User: The target is a DUF1834 family protein from Moraxellaceae.

Target sequence: MSTLEYFAVEPILVDHIKTNVDGLIDVDTPFSIEEMLDNRNNAPSVSLIWYGERFSEQVGRDNRTKSIQYDQWLVVLKINDTCAQSVDTHSIRALADPYIMQLHDCMMGFNPELKGYGRFDKTASPVTNGSDSGFAYFPFMFEILRKI

Starting binder: MKIKDLTPEELEEAKAVVLRLAERRGLNVTPEEVDAEFERLEDEEIPESSRTAIGVASYVRPFVDERAFNQ

Co-folded model of the target and the binder:
Amino acid sequence: MSTLEYFAVEPILVDHIKTNVDGLIDVDTPFSIEEMLDNRNNAPSVSLIWYGERFSEQVGRDNRTKSIQYDQWLVVLKINDTCAQSVDTHSIRALADPYIMQLHDCMMGFNPELKGYGRFDKTASPVTNGSDSGFAYFPFMFEILRKI
Amino acid sequence: MKIKDLTPEELEEAKAVVLRLAERRGLNVTPEEVDAEFERLEDEEIPESSRTAIGVASYVRPFVDERAFNQ
């Protein structure tokens, strides 16, 4: 029998990111990218957004299609977008860099230790970097095999 | 697009990602096994937005993840 709660991994991810990415003031769980953009943001922070299921449909060696589910989580780093322009002092990417590195370090291969789950790894994000209202957003997509 | 539509460079980069993934899982997977899996999946459809080494590798991940899961 698989895990009884469909989103049991969410609080595990929140705690994992809070524990392993130093200096974040919050890790929140908005329902969607739209809600994330509508909410009052504090930075530096991470928003964790359920992005849905991806199904890998493959024809097996026995001529049957096998559907393999990956749960996708969009992890968005939010940084204050304040610039004092000079060649060497203020770059939004330089400010984001230590958070990005810690986030990848803790997420690549992360095992939530839930029955029916594999490990997280990075995949291509369908969402690009952006800025809005004084914040820079750095989205990253992580996915995990889930057996139901 | 299909995996067989990738350039040789794109294909080799994606294979390298799959090998590193298997290595991180402690699996004994050879480059020849990865080559065979990409050949097996050559007609697999991939969105254009996933046309990166990591994105393509995601569509081959079951080869690694299921082996690791069943250990």

Advisor: All structures and binding effects here come from computation, not measurement.

User: What does Leu41Ile + Phe69Asn do to the binder?

Advisor: It underperforms badly in silico, with no reliable binding pose. In the parent, Leu41 rests against target Gln58, and Phe69 against target Gly116, Tyr117 and Lys147. A small polar asparagine probably covers that patch poorly, though either change could be responsible. The starting design remains the parent.

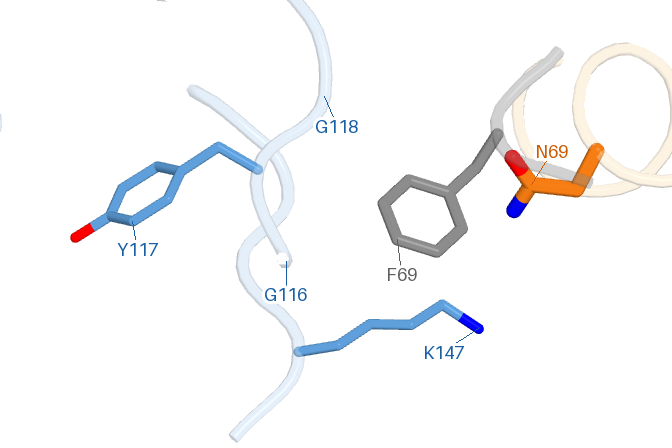
Phe69Asn overlaid on the parent's pose near Gly116, Tyr117 and Lys147, with the old side chain gray, the new one orange and target residues blue. Each close-up shows one of several predicted models, with close polar atoms joined by dashes; a bond that most other predictions lack is treated as absent in the text.

User: And Pro62Gly + Ala68Asp?

Advisor: The modelled interface improves, making this the new parent. Both positions lie in the binder's third helix. Ala68 had no consistent contact, whereas Asp68 forms a salt bridge with target Arg119. Gly62 gives up most of proline's packing on target Ile68 and Tyr70. Elsewhere, binder Arg40 settles against target Gln58 and Val59, while binder Leu21 and Leu41 lose packing. The new charge pair may drive the gain, but neither change is tested alone.

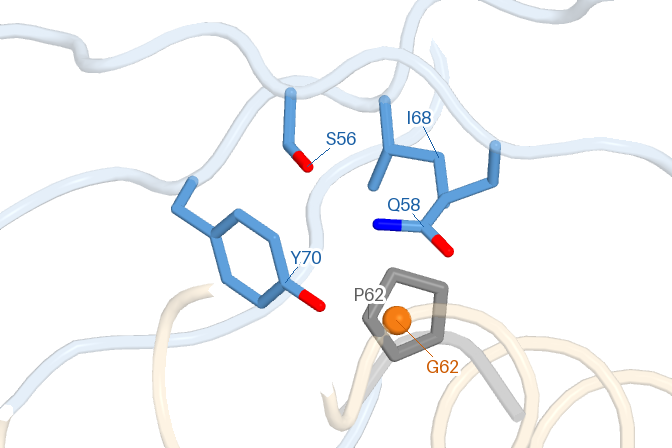
Pro62Gly beside target Gln58, Ile68 and Tyr70.

User: How does Asp65Asn fare?

Advisor: The modelled interaction gets weaker, so the parent stays. Asn65 keeps aspartate's hydrogen bond to target Tyr70 but no longer packs against it, and binder Arg40 loses a hydrogen bond to the backbone of target Glu57. Similar size and polarity appear insufficient to replace aspartate here.

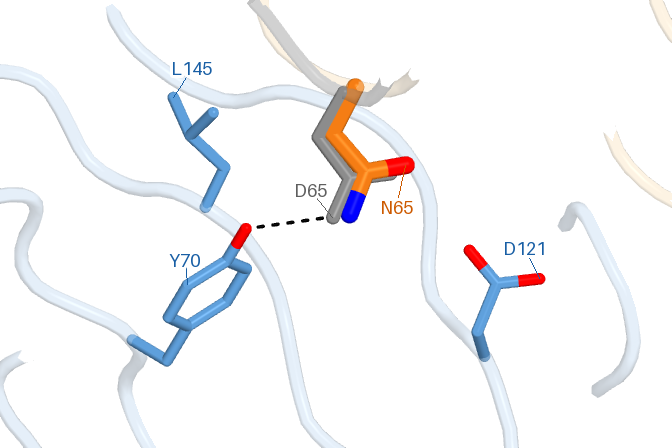
Asp65Asn with target Tyr70, Asp121 and Leu145.

User: What about Pro47Lys + Asp65Asn?

Advisor: The modelled interface deteriorates sharply, leaving no credible pose, and the pair is dropped. Asp65Asn alone costs less, which implicates Pro47Lys or the combination. Binder Pro47 makes no lasting target contact, but its rigidity may help shape the loop it occupies.

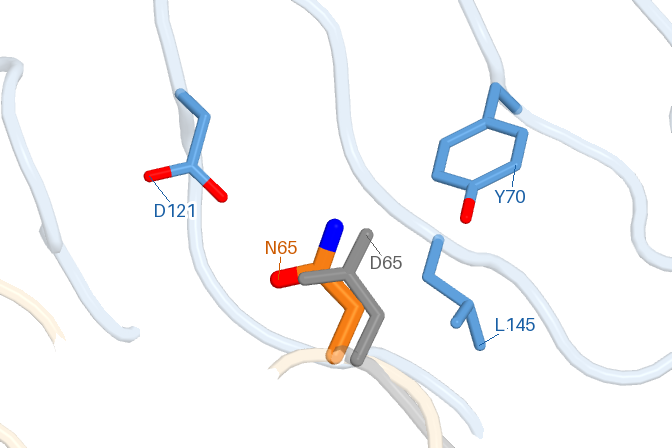
Asp65Asn near target Tyr70 and Asp121.

User: What happens with Arg61Lys + Phe69Tyr?

Advisor: This design outperforms the parent in silico and replaces it. Lys61 preserves arginine's salt bridge to target Glu143, trading a hydrogen bond to the backbone of target Lys122 for packing on target Tyr70. Tyr69 still lies against target Gly116, Tyr117 and Lys147, though no longer Leu145. Positive charge and aromatic ring both survive, and the credit cannot be divided between the changes.

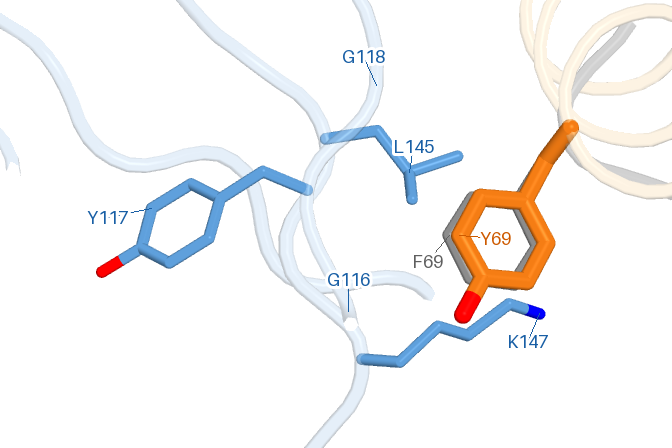
Phe69Tyr among target Gly116, Tyr117, Leu145 and Lys147.

User: And Ser49Phe?

Advisor: The modelled interaction gets stronger, and Phe49 is carried forward. From its binder loop, serine only grazes target Ala124. Phenylalanine packs along target Ala124, Ser125 and Pro126, so the gain probably comes from a broad, nonpolar ring covering loop surface that serine cannot reach.

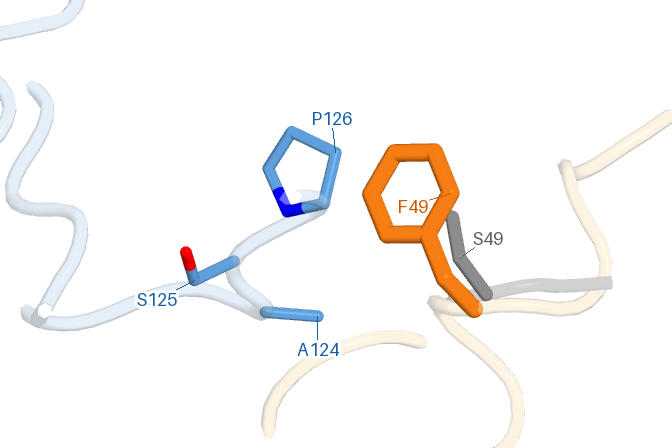
Ser49Phe next to target Ala124, Ser125 and Pro126.

User: What does Glu66Phe do?

Advisor: It underperforms in silico and is set aside. Binder Glu66 packs on target Ile68 and pairs with target Lys147. The ring keeps the Ile68 contact and adds target Gln58, but cannot form the salt bridge, and binder Tyr59 loses its packing on target Arg54. The added bulk apparently fails to repay those losses.

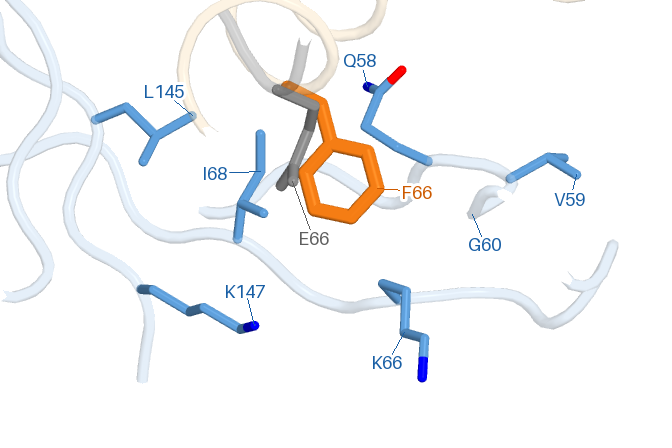
Glu66Phe with target Gln58, Ile68 and Lys147.

User: How about Leu21Lys?

Advisor: The modelled interaction is essentially unchanged, so the parent stands. Leu21, in the binder's first helix, only brushes target Asp121. Lysine forms a salt bridge with it, but binder Arg24 loses its own. Swapping one partner for another seems to add nothing.

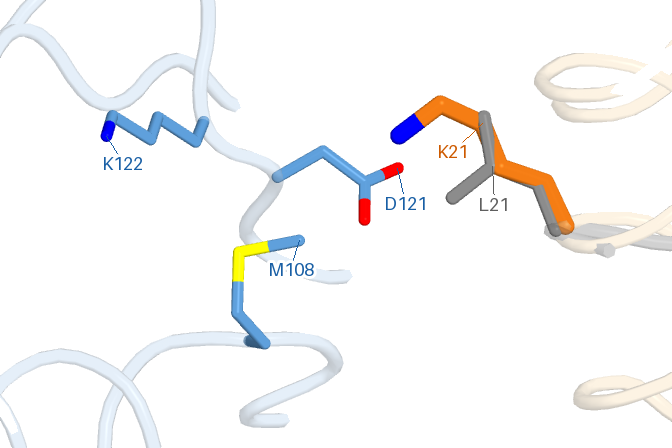
Leu21Lys near target Met108, Asp121 and Lys122.

User: And Arg24Phe + Phe49Val?

Advisor: The modelled interface deteriorates greatly, and neither change is kept. Phe24 forfeits the salt bridge to target Asp121 and only skims target Met108 and Gly109. The shorter Val49 hardly reaches the target's Ala124 to Pro126 stretch. Binder Lys61 picks up a salt bridge to Asp121, apparently too little to compensate.

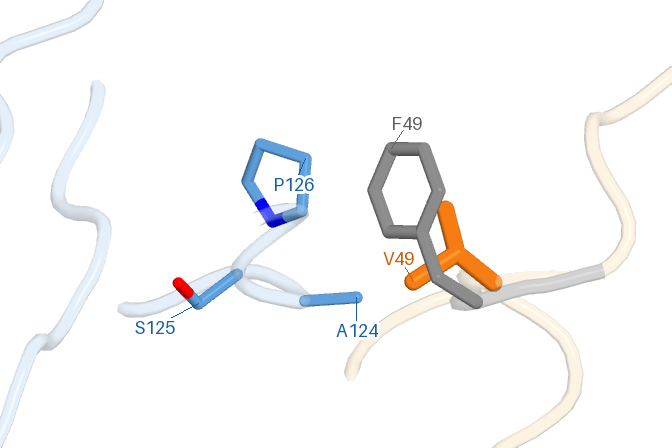
Phe49Val alongside target Ala124, Ser125 and Pro126.

User: What comes of Phe49Thr + Ser58Met?

Advisor: The design underperforms severely in silico, without a dependable pose, so the parent is retained. Threonine removes the ring that covers the target loop. Methionine removes the hydroxyl from binder Ser58, which hydrogen-bonds to target Thr123, and may crowd a spot where the binder's backbone bonds to target Arg54. Their separate effects are unknown.

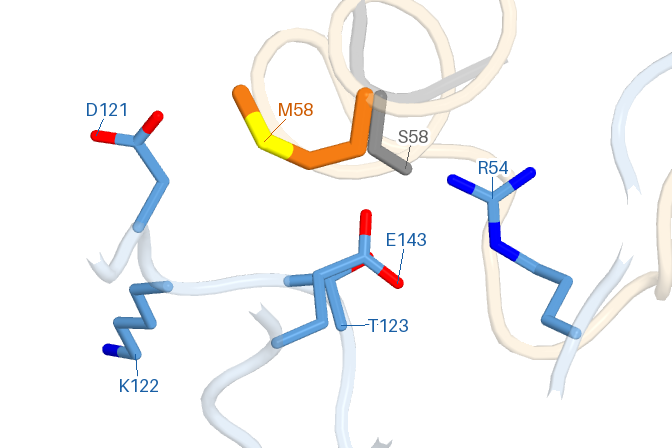
Ser58Met amid target Arg54, Thr123 and Glu143.

User: What about Asp65Trp + Tyr69Trp?

Advisor: The modelled interaction gets much weaker, no convincing pose emerges, and the parent stays. Binder Asp65 hydrogen-bonds to and packs on target Tyr70, while binder Tyr69, one helical turn away, covers target Gly116, Tyr117 and Lys147. Neighboring tryptophans may be too bulky for this face of the helix.

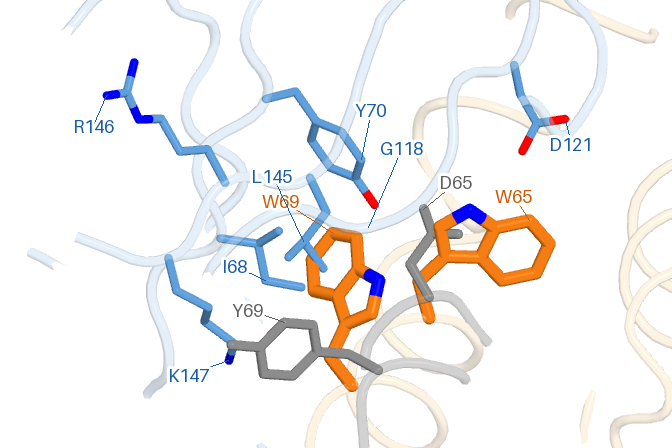
Asp65Trp + Tyr69Trp overlaid on the parent's pose near target Tyr70, Leu145 and Lys147.

User: And Gly55Ile + Tyr69Thr?

Advisor: In silico it underperforms by a wide margin, lacks a trustworthy pose and is discarded. Binder Gly55 lightly touches target Thr123 and Ala124, where a branched side chain might not fit. Thr69 removes the ring lying against target Tyr117 and its neighbors. Either could explain the result.

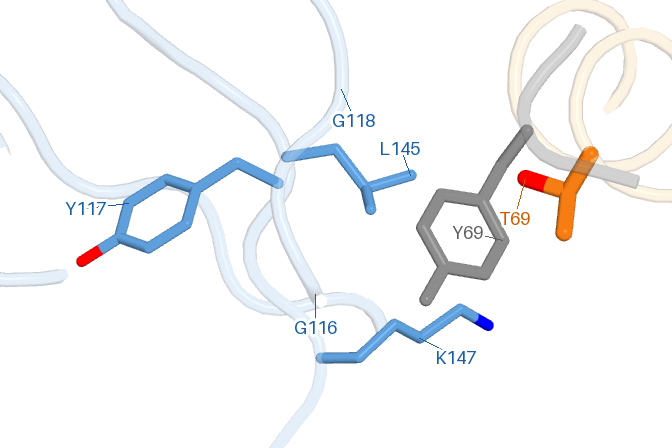
Tyr69Thr overlaid on the parent's pose by target Gly116, Tyr117 and Lys147.

User: How does Phe49Gly + Tyr69Phe do?

Advisor: The modelled interface deteriorates markedly, so the parent holds. Gly49 retains only a faint contact with target Ala124, and binder Arg24 loses its salt bridge to target Asp121. Phe69 keeps tyrosine's contacts and adds target Leu145. That makes glycine the likelier cause, through lost packing and perhaps a looser loop.

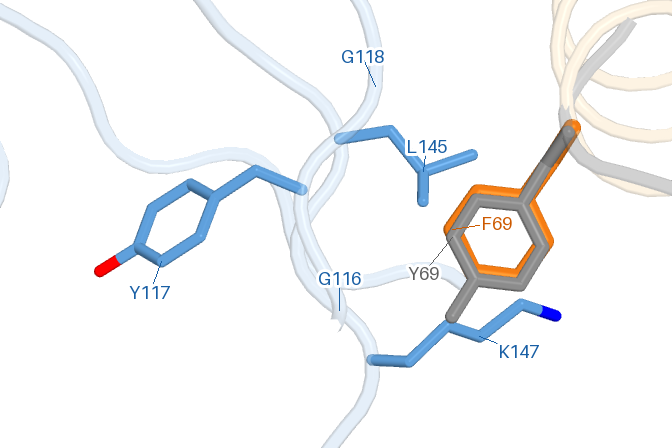
Tyr69Phe with target Gly116, Tyr117, Leu145 and Lys147.

User: What does Phe49Met + Glu66Val give?

Advisor: A far weaker modelled interaction, and the pair is not kept. Met49 packs on target Pro126 but not Ala124 or Ser125. Val66 still meets target Ile68 but loses the salt bridge to target Lys147, and binder Tyr59 comes away from target Arg54. Both changes shed contacts, so both may contribute.

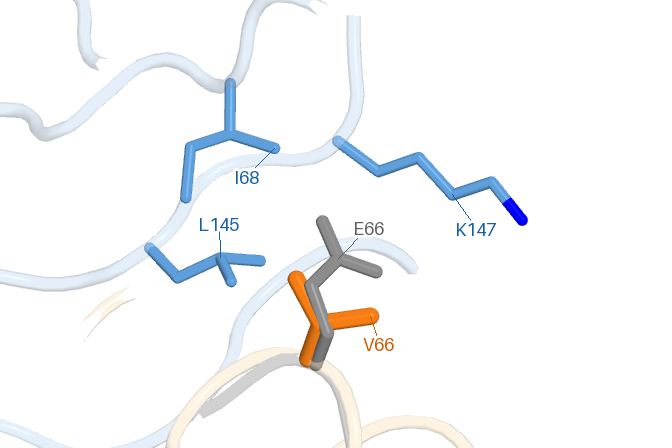
Glu66Val beside target Ile68, Leu145 and Lys147.

User: And Glu66Asp?

Advisor: It performs about level with the parent in silico, and Glu66 stays. Aspartate maintains the salt bridge to target Lys147 while packing on target Gln58 instead of Ile68. Binder Arg40 gains a hydrogen bond to the backbone of target Glu57, and binder Ile54 loses contact with target Lys122. Set beside phenylalanine and valine, this suggests that charge matters more here than length.

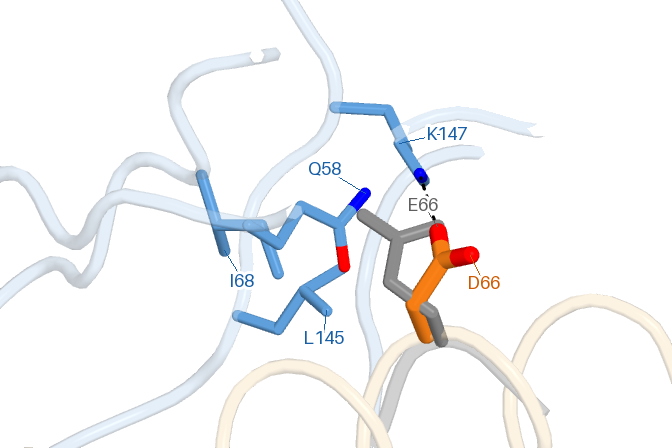
Glu66Asp near target Gln58, Ile68 and Lys147.

User: What happens with Glu37Ser?

Advisor: The modelled interface deteriorates drastically, with no reliable pose, and the change is dropped. Glu37, in the binder's second helix, makes only glancing contact with target Gln58, so the contacts do not explain this. It might help stabilize the binder's own fold.

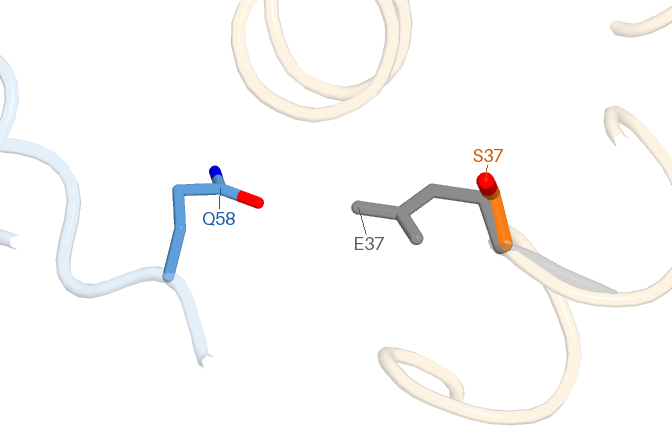
Glu37Ser overlaid on the parent's pose near target Gln58.

User: Which design comes out best overall?

Advisor: The one carrying Ser49Phe + Arg61Lys + Pro62Gly + Ala68Asp + Phe69Tyr. It far outperforms the starting design in silico, and its interface is predicted with confidence.

Final binder: MKIKDLTPEELEEAKAVVLRLAERRGLNVTPEEVDAEFERLEDEEIPEFSRTAIGVASYVKGFVDERDYNQ

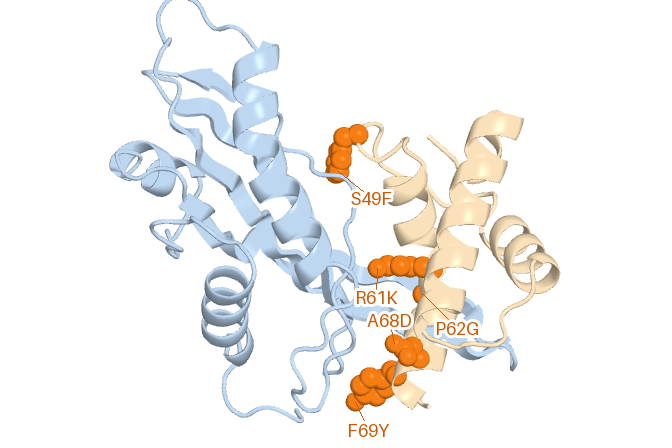
The final complex, with the target pale blue, the binder pale orange and side chains that differ from the start as orange spheres.

User: What does this target want from a binder?

Advisor: The predictions favor an interface carried by the binder's third helix and the loop before it. They favor aromatic rings at binder position 49, where phenylalanine covers target Ala124 to Pro126, and at 69, where tyrosine or phenylalanine meets target Gly116, Tyr117 and Lys147. The gain at 49 is the only one traced to a single change.

They also favor complementary charges: binder Lys61 opposite target Glu143, an acid at 66 opposite target Lys147, Asp68 opposite target Arg119, and Arg24 and Arg25 opposite target Asp121. Binder Asp65 and Ser58 supply hydrogen bonds to target Tyr70 and Thr123, supported by packing from binder Arg40, Ile54 and Tyr59.

The predictions argue against replacing Asp65, removing the charge at 66 or putting serine at 37, and show no benefit from another lysine beside target Asp121. On evidence from paired changes only, they also discourage losing either ring, adding bulk at 55 or 58, and replacing Pro47.